Designing a minibinder against a bacterial plasmid stabilization protein

How does a small protein grip a surface that is both oily and highly charged? Our target, a bacterial plasmid stabilization protein, sets aromatic and aliphatic side chains among arginines, lysine and glutamates, where helices meet a strand. Covering nonpolar groups is generally favorable, but polar groups stripped of water need new partners.

The target sequence: MIQLVWTHTFARTARRFLKRTPHLRGEFEHTLRQLEEDPSHPKLRLHPLKGKLAGKHAVSLTYSHRIVLILALEDDQIILLDVGTHDQAYR

The starting design, a helical binder of 83 residues: SIRSAVSNMILSLPSDDEIKSLRKGAKKIGDEGADLFDQLIEVVKKIDALEKAGKDGDDNKEFQEAFDLFNKLLKKFNKAAAQ

The two are predicted to dock like this:
Amino acid sequence: MIQLVWTHTFARTARRFLKRTPHLRGEFEHTLRQLEEDPSHPKLRLHPLKGKLAGKHAVSLTYSHRIVLILALEDDQIILLDVGTHDQAYR
Amino acid sequence: SIRSAVSNMILSLPSDDEIKSLRKGAKKIGDEGADLFDQLIEVVKKIDALEKAGKDGDDNKEFQEAFDLFNKLLKKFNKAAAQ
């Protein structure tokens, strides 16, 4: 079982995201559950990021929203960093 | 699931009635589950209060310690719930 580590920034951006888009709460919660169970699940589209976000990964929340994270799987952890639209999540 | 509901407390502070219901669920794990839940709700309330007071900067030691404690307690709770 993977431990999701909540960063301060992620909690703040997630609250803002869910306040603006409350209809996505179910999808958000399901995506986090999927990360805990199997981060390689095809629906997540887990992929590495490039440029100034090198070393980080993203998973799909919706067709236009992403969760940015760090894989620390040697410690059975995923560090949650950000959630939002593609432009916001990759800043 | 009780694990999802407990982790979601960081996103939205539960009402008193929701706390009572969640605690009953945590008690089904045993005394450890109920004890960890009580500590989790205390730390979530502290995080909420600090945020509302504007004391949630990256350099605020009290806020950072509360967030670290949340993650440590959540790990313990998830482990207890899985057994």

Every structure and outcome here is computed, and none rests on a measured affinity. Each replacement is made in the current lead, initially the starting design, and judged against it.

Binder K75, in helix 4, rests against target Q3. What happens with K75R?

Prediction: The modelled interface is essentially unchanged, and lysine stays. Arginine keeps both the positive charge and the contact with target Q3.

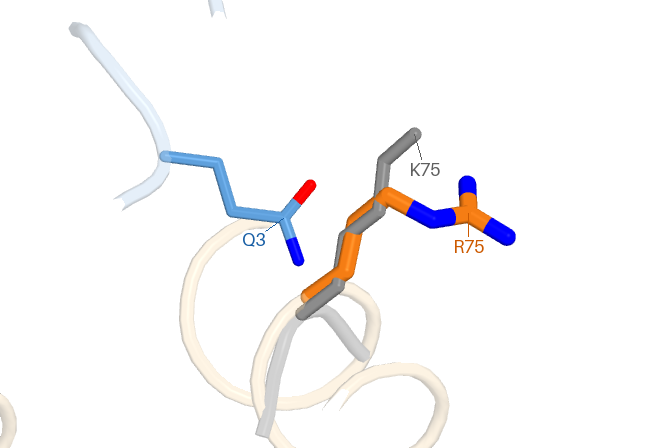
K75R beside target Q3, with the old side chain gray, the new one orange and the target in blue. Throughout, dashed lines are the polar contacts of just the one model drawn; the discussion ignores those that don't recur across predictions.

In helix 1, binder I10 lies against target W6 and makes a backbone hydrogen bond to target R15. How does its isomer fare in I10L?

Prediction: The design underperforms in silico. Leucine keeps both interactions, but binder F67 loses touch with target W6, so the altered branching may disturb neighboring packing.

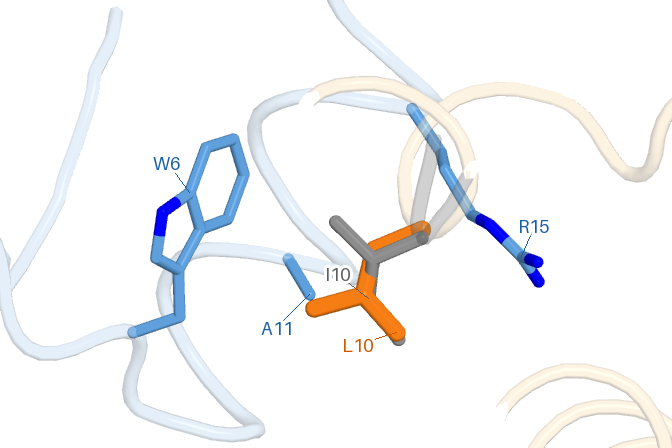
I10L with target W6, A11 and R15.

Binder I47, in helix 3, only grazes target R15. What should we expect of I47M?

Prediction: It is expected to be a much weaker binder. Methionine also just grazes that arginine. Salt bridges appear elsewhere, while binder N8, F70 and N71 lose contacts with target E29, W6 and V5, respectively. Perhaps isoleucine helps position the binder's helices.

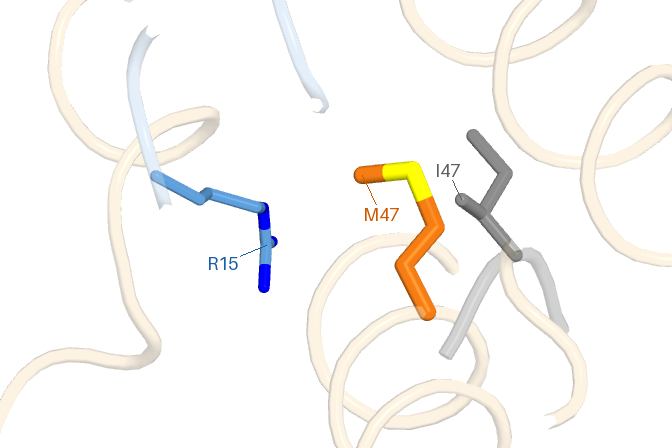
I47M near target R15.

Binder L11, in helix 1, nestles among target W6, A14, L18 and F28. What does L11F do in this nonpolar patch?

Prediction: The modelled interface deteriorates. The ring keeps those neighbors and reaches target F10 and L32, but binder F67 loses target W6 and T7. The extra bulk may be accommodated at the expense of packing nearby.

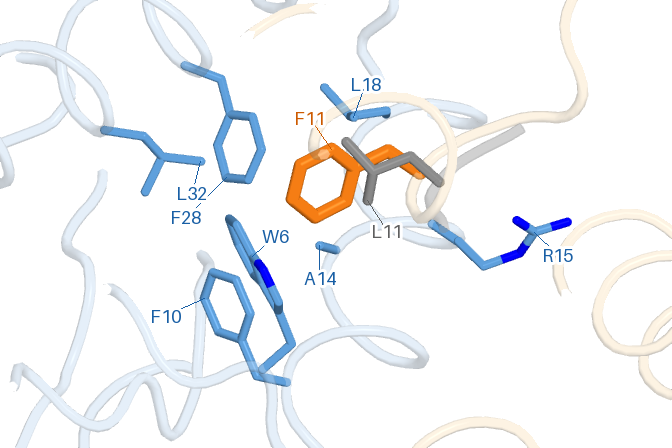
L11F among target W6, F10, A14, L18, F28 and L32.

Return to binder K75 and its contact with target Q3. What if K75Q removes the charge?

Prediction: The design finishes level, and the starting design remains the current lead. Glutamine still meets target Q3, suggesting that charge matters little here.

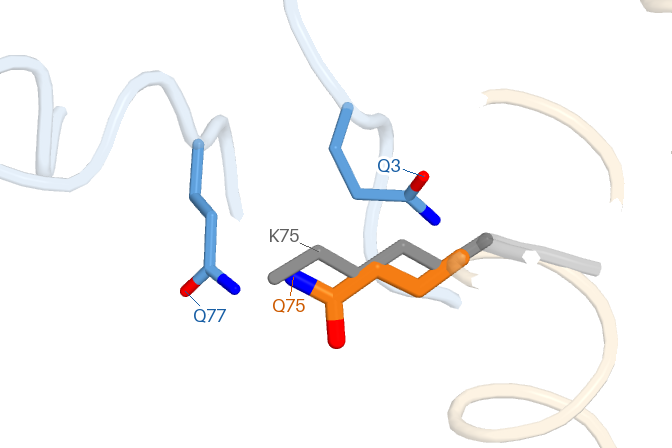
K75Q with target Q3 and Q77.

Binder L74, in helix 4, brushes target Q3 and W6. Where does L74M leave us?

Prediction: The modelled interface improves, and this becomes the current lead. Methionine itself only skims target Q3. Elsewhere, binder R3 gains a salt bridge and binder S4 a hydrogen bond with target E36, and binder S7 bonds to target W6, although binder N8 loses its bond to target E29. The flexible side chain may let helix 1 settle differently.

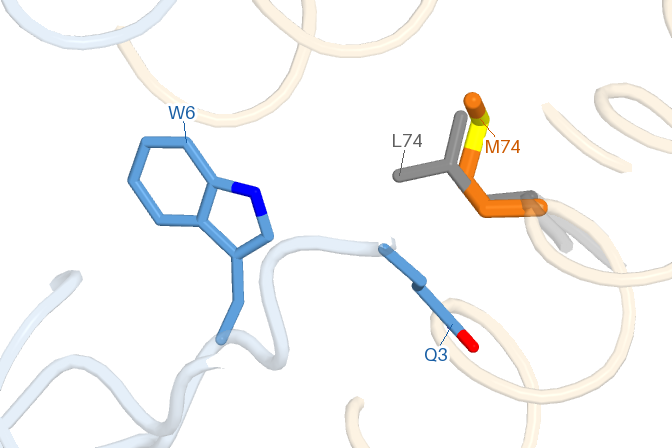
L74M near target Q3 and W6.

Binder S7, in helix 1, now hydrogen-bonds to target W6. What comes of adding a methyl group with S7T?

Prediction: This design is predicted to bind more weakly. Threonine touches the tryptophan without the hydrogen bond, possibly because branching turns its hydroxyl away.

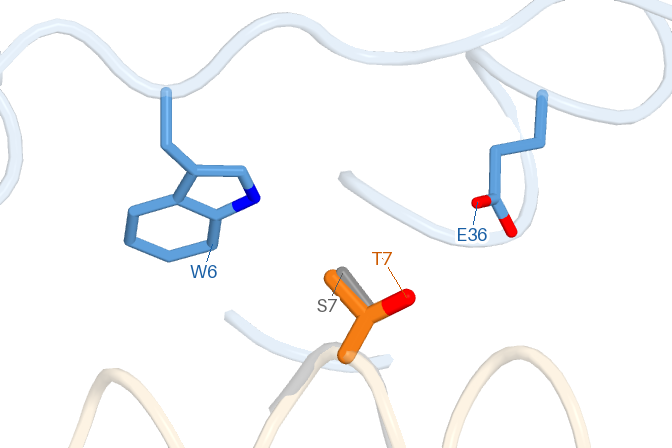
S7T with target W6 and E36.

Binder Q64, in helix 4, leans on target H8. How does the shorter amide of Q64N compare?

Prediction: It comes out behind. Asparagine keeps the contact and adds hydrogen bonds with target H8 and R12, but target W6 loses its bond to binder S7 and its contact with binder F67. Drawing this end closer may compromise the fit around the tryptophan.

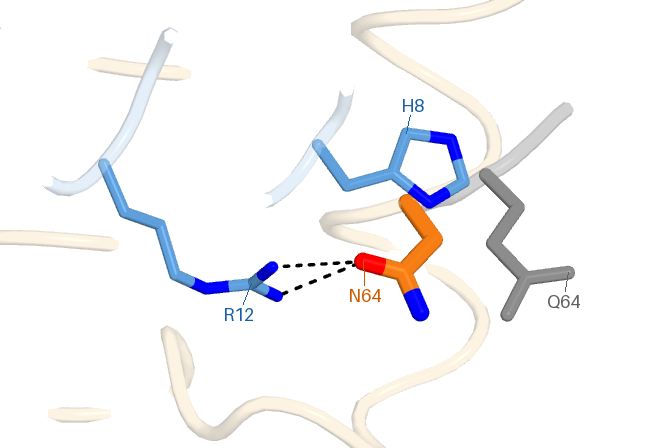
Q64N with target H8 and R12.

Binder N71, in helix 4, contacts target V5 and makes hydrogen bonds with target Q3 and the backbone of target W6. What follows from N71S?

Prediction: The design outperforms by a wide margin in silico, so the current lead now carries N71S/L74M. Serine keeps the bond to the target W6 backbone and sits against target T7 and H8. Binder S7 gains packing with target W6 and binder L11 with target R25, while binder R3 loses its salt bridge. A smaller polar residue probably lets the helix seat more snugly beside the strand.

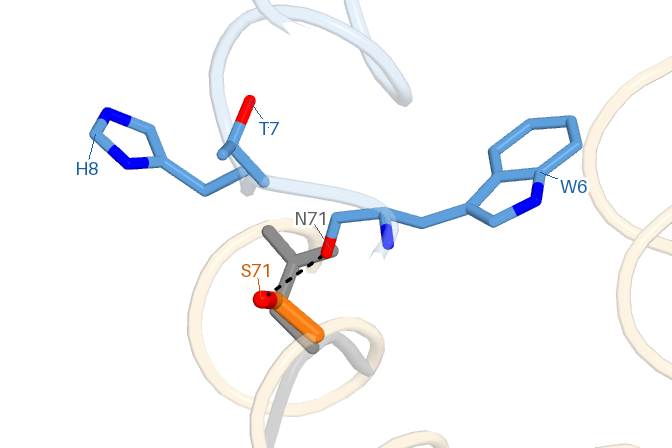
N71S with target W6, T7 and H8, the old binder laid onto the new pose.

Binder R3, in helix 1, is left in glancing contact with target Q3. What is the effect of R3T?

Prediction: There is no appreciable change, and arginine stays. Threonine merely brushes target E36, so neither residue seems to contribute much in this pose.

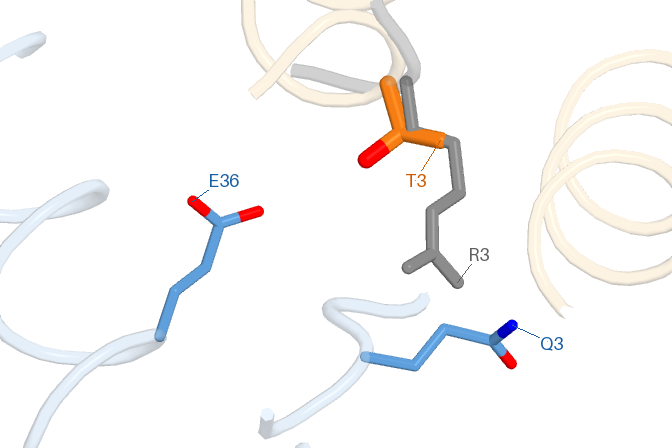
R3T near target Q3 and E36.

Binder L11 now touches target W6, A14, L18, R25 and F28. What about L11R?

Prediction: The modelled interface deteriorates sharply. Arginine lies along target L18 and K19, with a backbone hydrogen bond to target R15, and gives up leucine's other neighbors. Burying a charge in this nonpolar patch, with positive groups around it, is probably too costly.

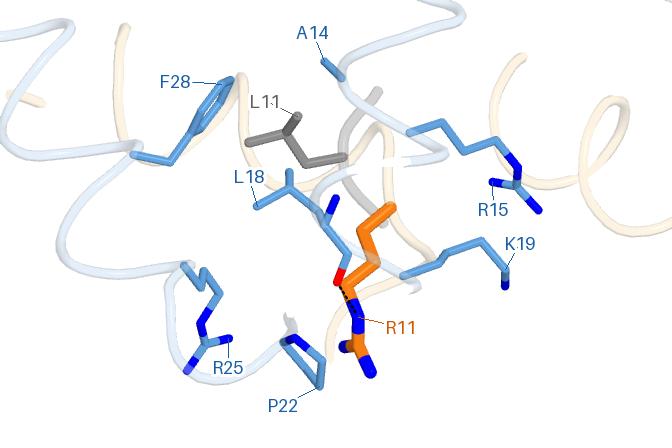
L11R among target A14, R15, L18, K19, R25 and F28.

Binder I2, in helix 1, has no lasting contact with the target. How does I2L fare?

Prediction: It ties with the current lead and is not kept. Leucine finds no stable partner on the target either.

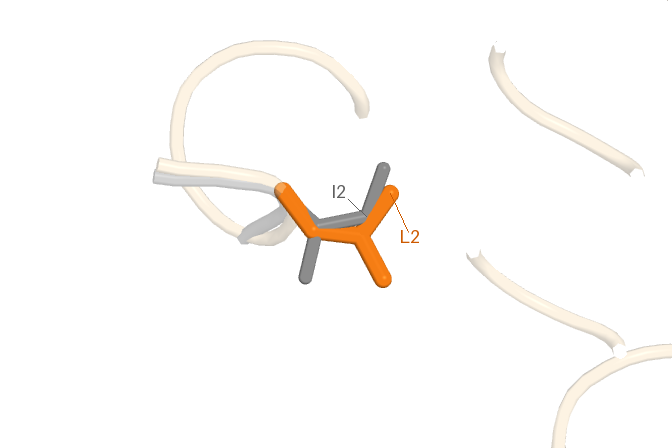
I2L, with no target residue close enough to be drawn.

The ring of binder F67, in helix 4, lies across target H8, A11, R12 and R15. What happens with F67L?

Prediction: This is expected to be a weaker binder. Leucine keeps these neighbors except target R15. Despite new contacts elsewhere, binder Q64 loses its bond to target R12 and binder S71 its contact with target H8. Leucine's particular shape may unsettle helix 4.

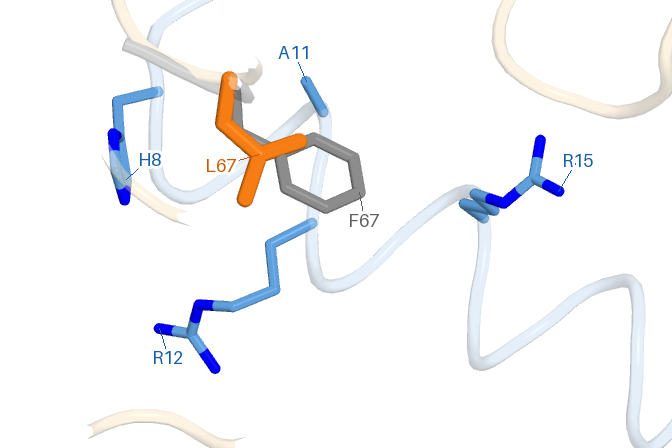
F67L with target H8, A11, R12 and R15.

At the binder's amino terminus, S1 just reaches target E36. What would S1Y do?

Prediction: The design falls far behind in the calculation. Tyrosine makes only a faint contact with target M1, and the contacts do not explain so large a loss.

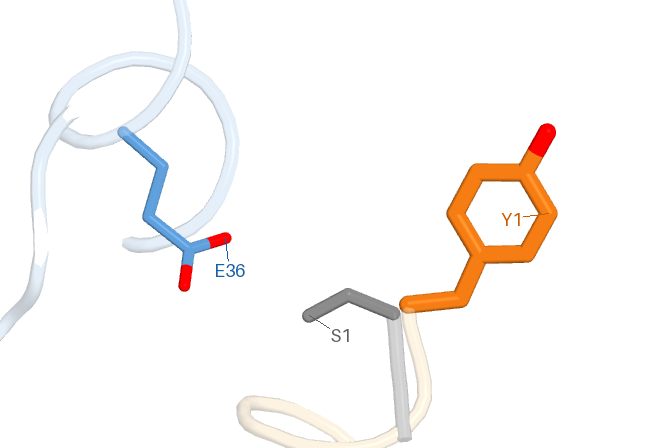
S1Y near target E36.

Consider binder F67 again, against target H8, A11, R12 and R15. Where does F67V land?

Prediction: It comes out about even, and phenylalanine stays. In a shifted pose, valine meets target W6, T7, H8 and A11. Binder D56 gains interactions with target R12 and R16 while binder S7 and L11 lose some packing, changes that may cancel. Since valine is smaller than leucine, size alone cannot explain this position.

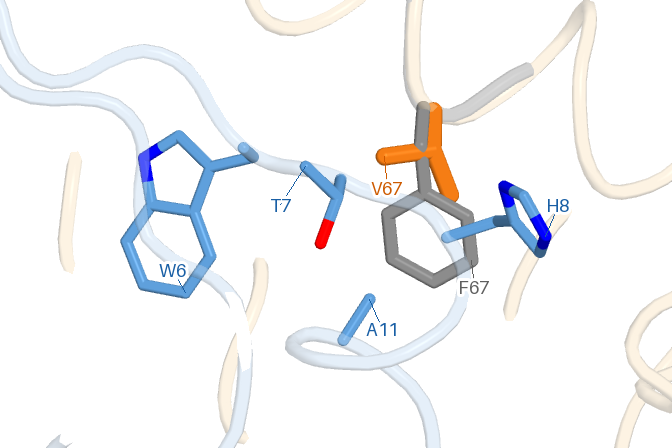
F67V with target W6, T7, H8 and A11, the old binder laid onto the new pose.

In the current lead, binder Q64 hydrogen-bonds to target R12. What does a negative charge bring in Q64D?

Prediction: Modelled binding is much the same, so glutamine remains. Aspartate forms a salt bridge with target R12 and a hydrogen bond to target H8, which may only repay the cost of taking water from its charge.

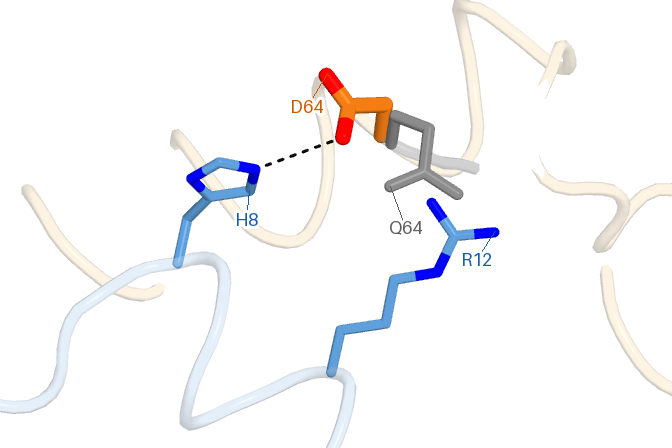
Q64D with target H8 and R12.

Binder N8, in helix 1, sits against target E29. What if N8Q lengthens it?

Prediction: The design neither gains nor loses noticeably and is set aside. Glutamine contacts target W6 instead, apparently an even trade.

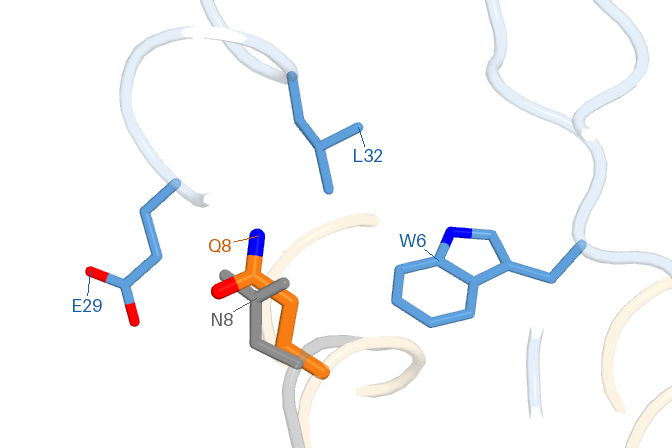
N8Q with target W6, E29 and L32.

Binder S7 both touches and hydrogen-bonds to target W6. How does an aromatic hydroxyl compare in S7Y?

Prediction: The design underperforms in silico. Tyrosine lies against the tryptophan and bonds to its backbone, while target A11 loses binder F70 and gains binder I10. Together with threonine's result, this suggests that the space suits a small side chain.

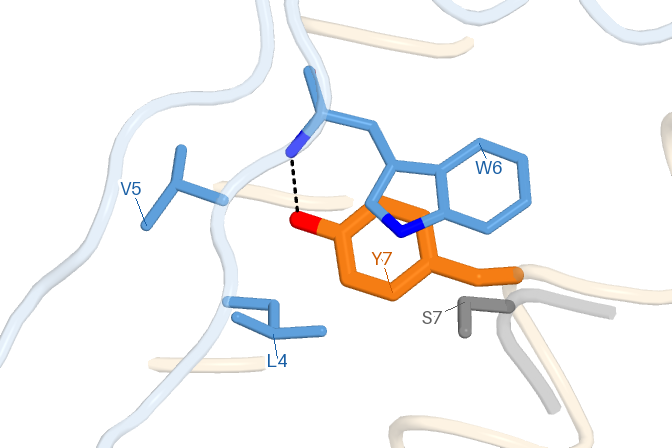
S7Y with target L4, V5 and W6.

Binder E51, in helix 3, rests against target R15 and K19 and forms salt bridges with both. What results from E51H?

Prediction: The design is predicted to bind far more weakly. Its placement on the target is too uncertain to describe new contacts. Histidine is mostly neutral, so losing the salt bridges is the likely cause.

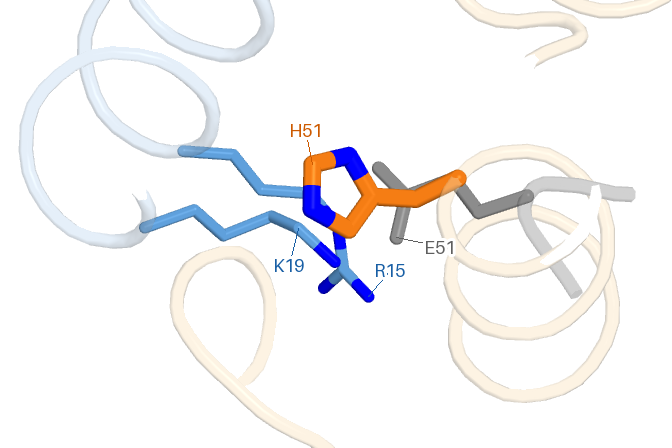
E51H with target R15 and K19, the variant laid onto the earlier design's pose.

The best design overall carries N71S/L74M. It comes out far ahead of the start in the prediction, with a confidently modelled interface.

Its sequence: SIRSAVSNMILSLPSDDEIKSLRKGAKKIGDEGADLFDQLIEVVKKIDALEKAGKDGDDNKEFQEAFDLFSKLMKKFNKAAAQ

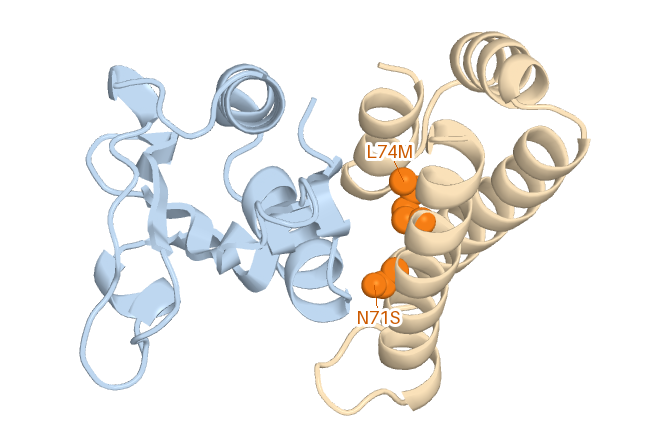
The final complex, with the target pale blue, the binder pale orange and the N71S/L74M side chains as orange spheres.

So what does this target want? The predictions favor nonpolar cover for target W6 and its surroundings from binder I10, L11 and F70, with leucine preferred at 11 over a ring or a positive charge. They favor small hydroxyl side chains at binder 7 and 71 to hydrogen-bond with that tryptophan residue, and methionine over leucine at 74. Binder F67 covers the helix around target A11, where valine is tolerated but leucine loses ground.

Around this center, the favored design offers acids to the target's positive charges: binder E51 to target R15 and K19, supported by the untested pairings of binder D48 with target R15 and binder D58 with target R12 and R16. Binder positions 2, 3, 8 and 75 tolerate the replacements tried, and 64 accepts aspartate, though asparagine falls behind in an earlier lead. The predictions argue against removing the acid at binder 51, enlarging 7, or making I10L, I47M or S1Y, and against adding contacts at the expense of the fit around target W6.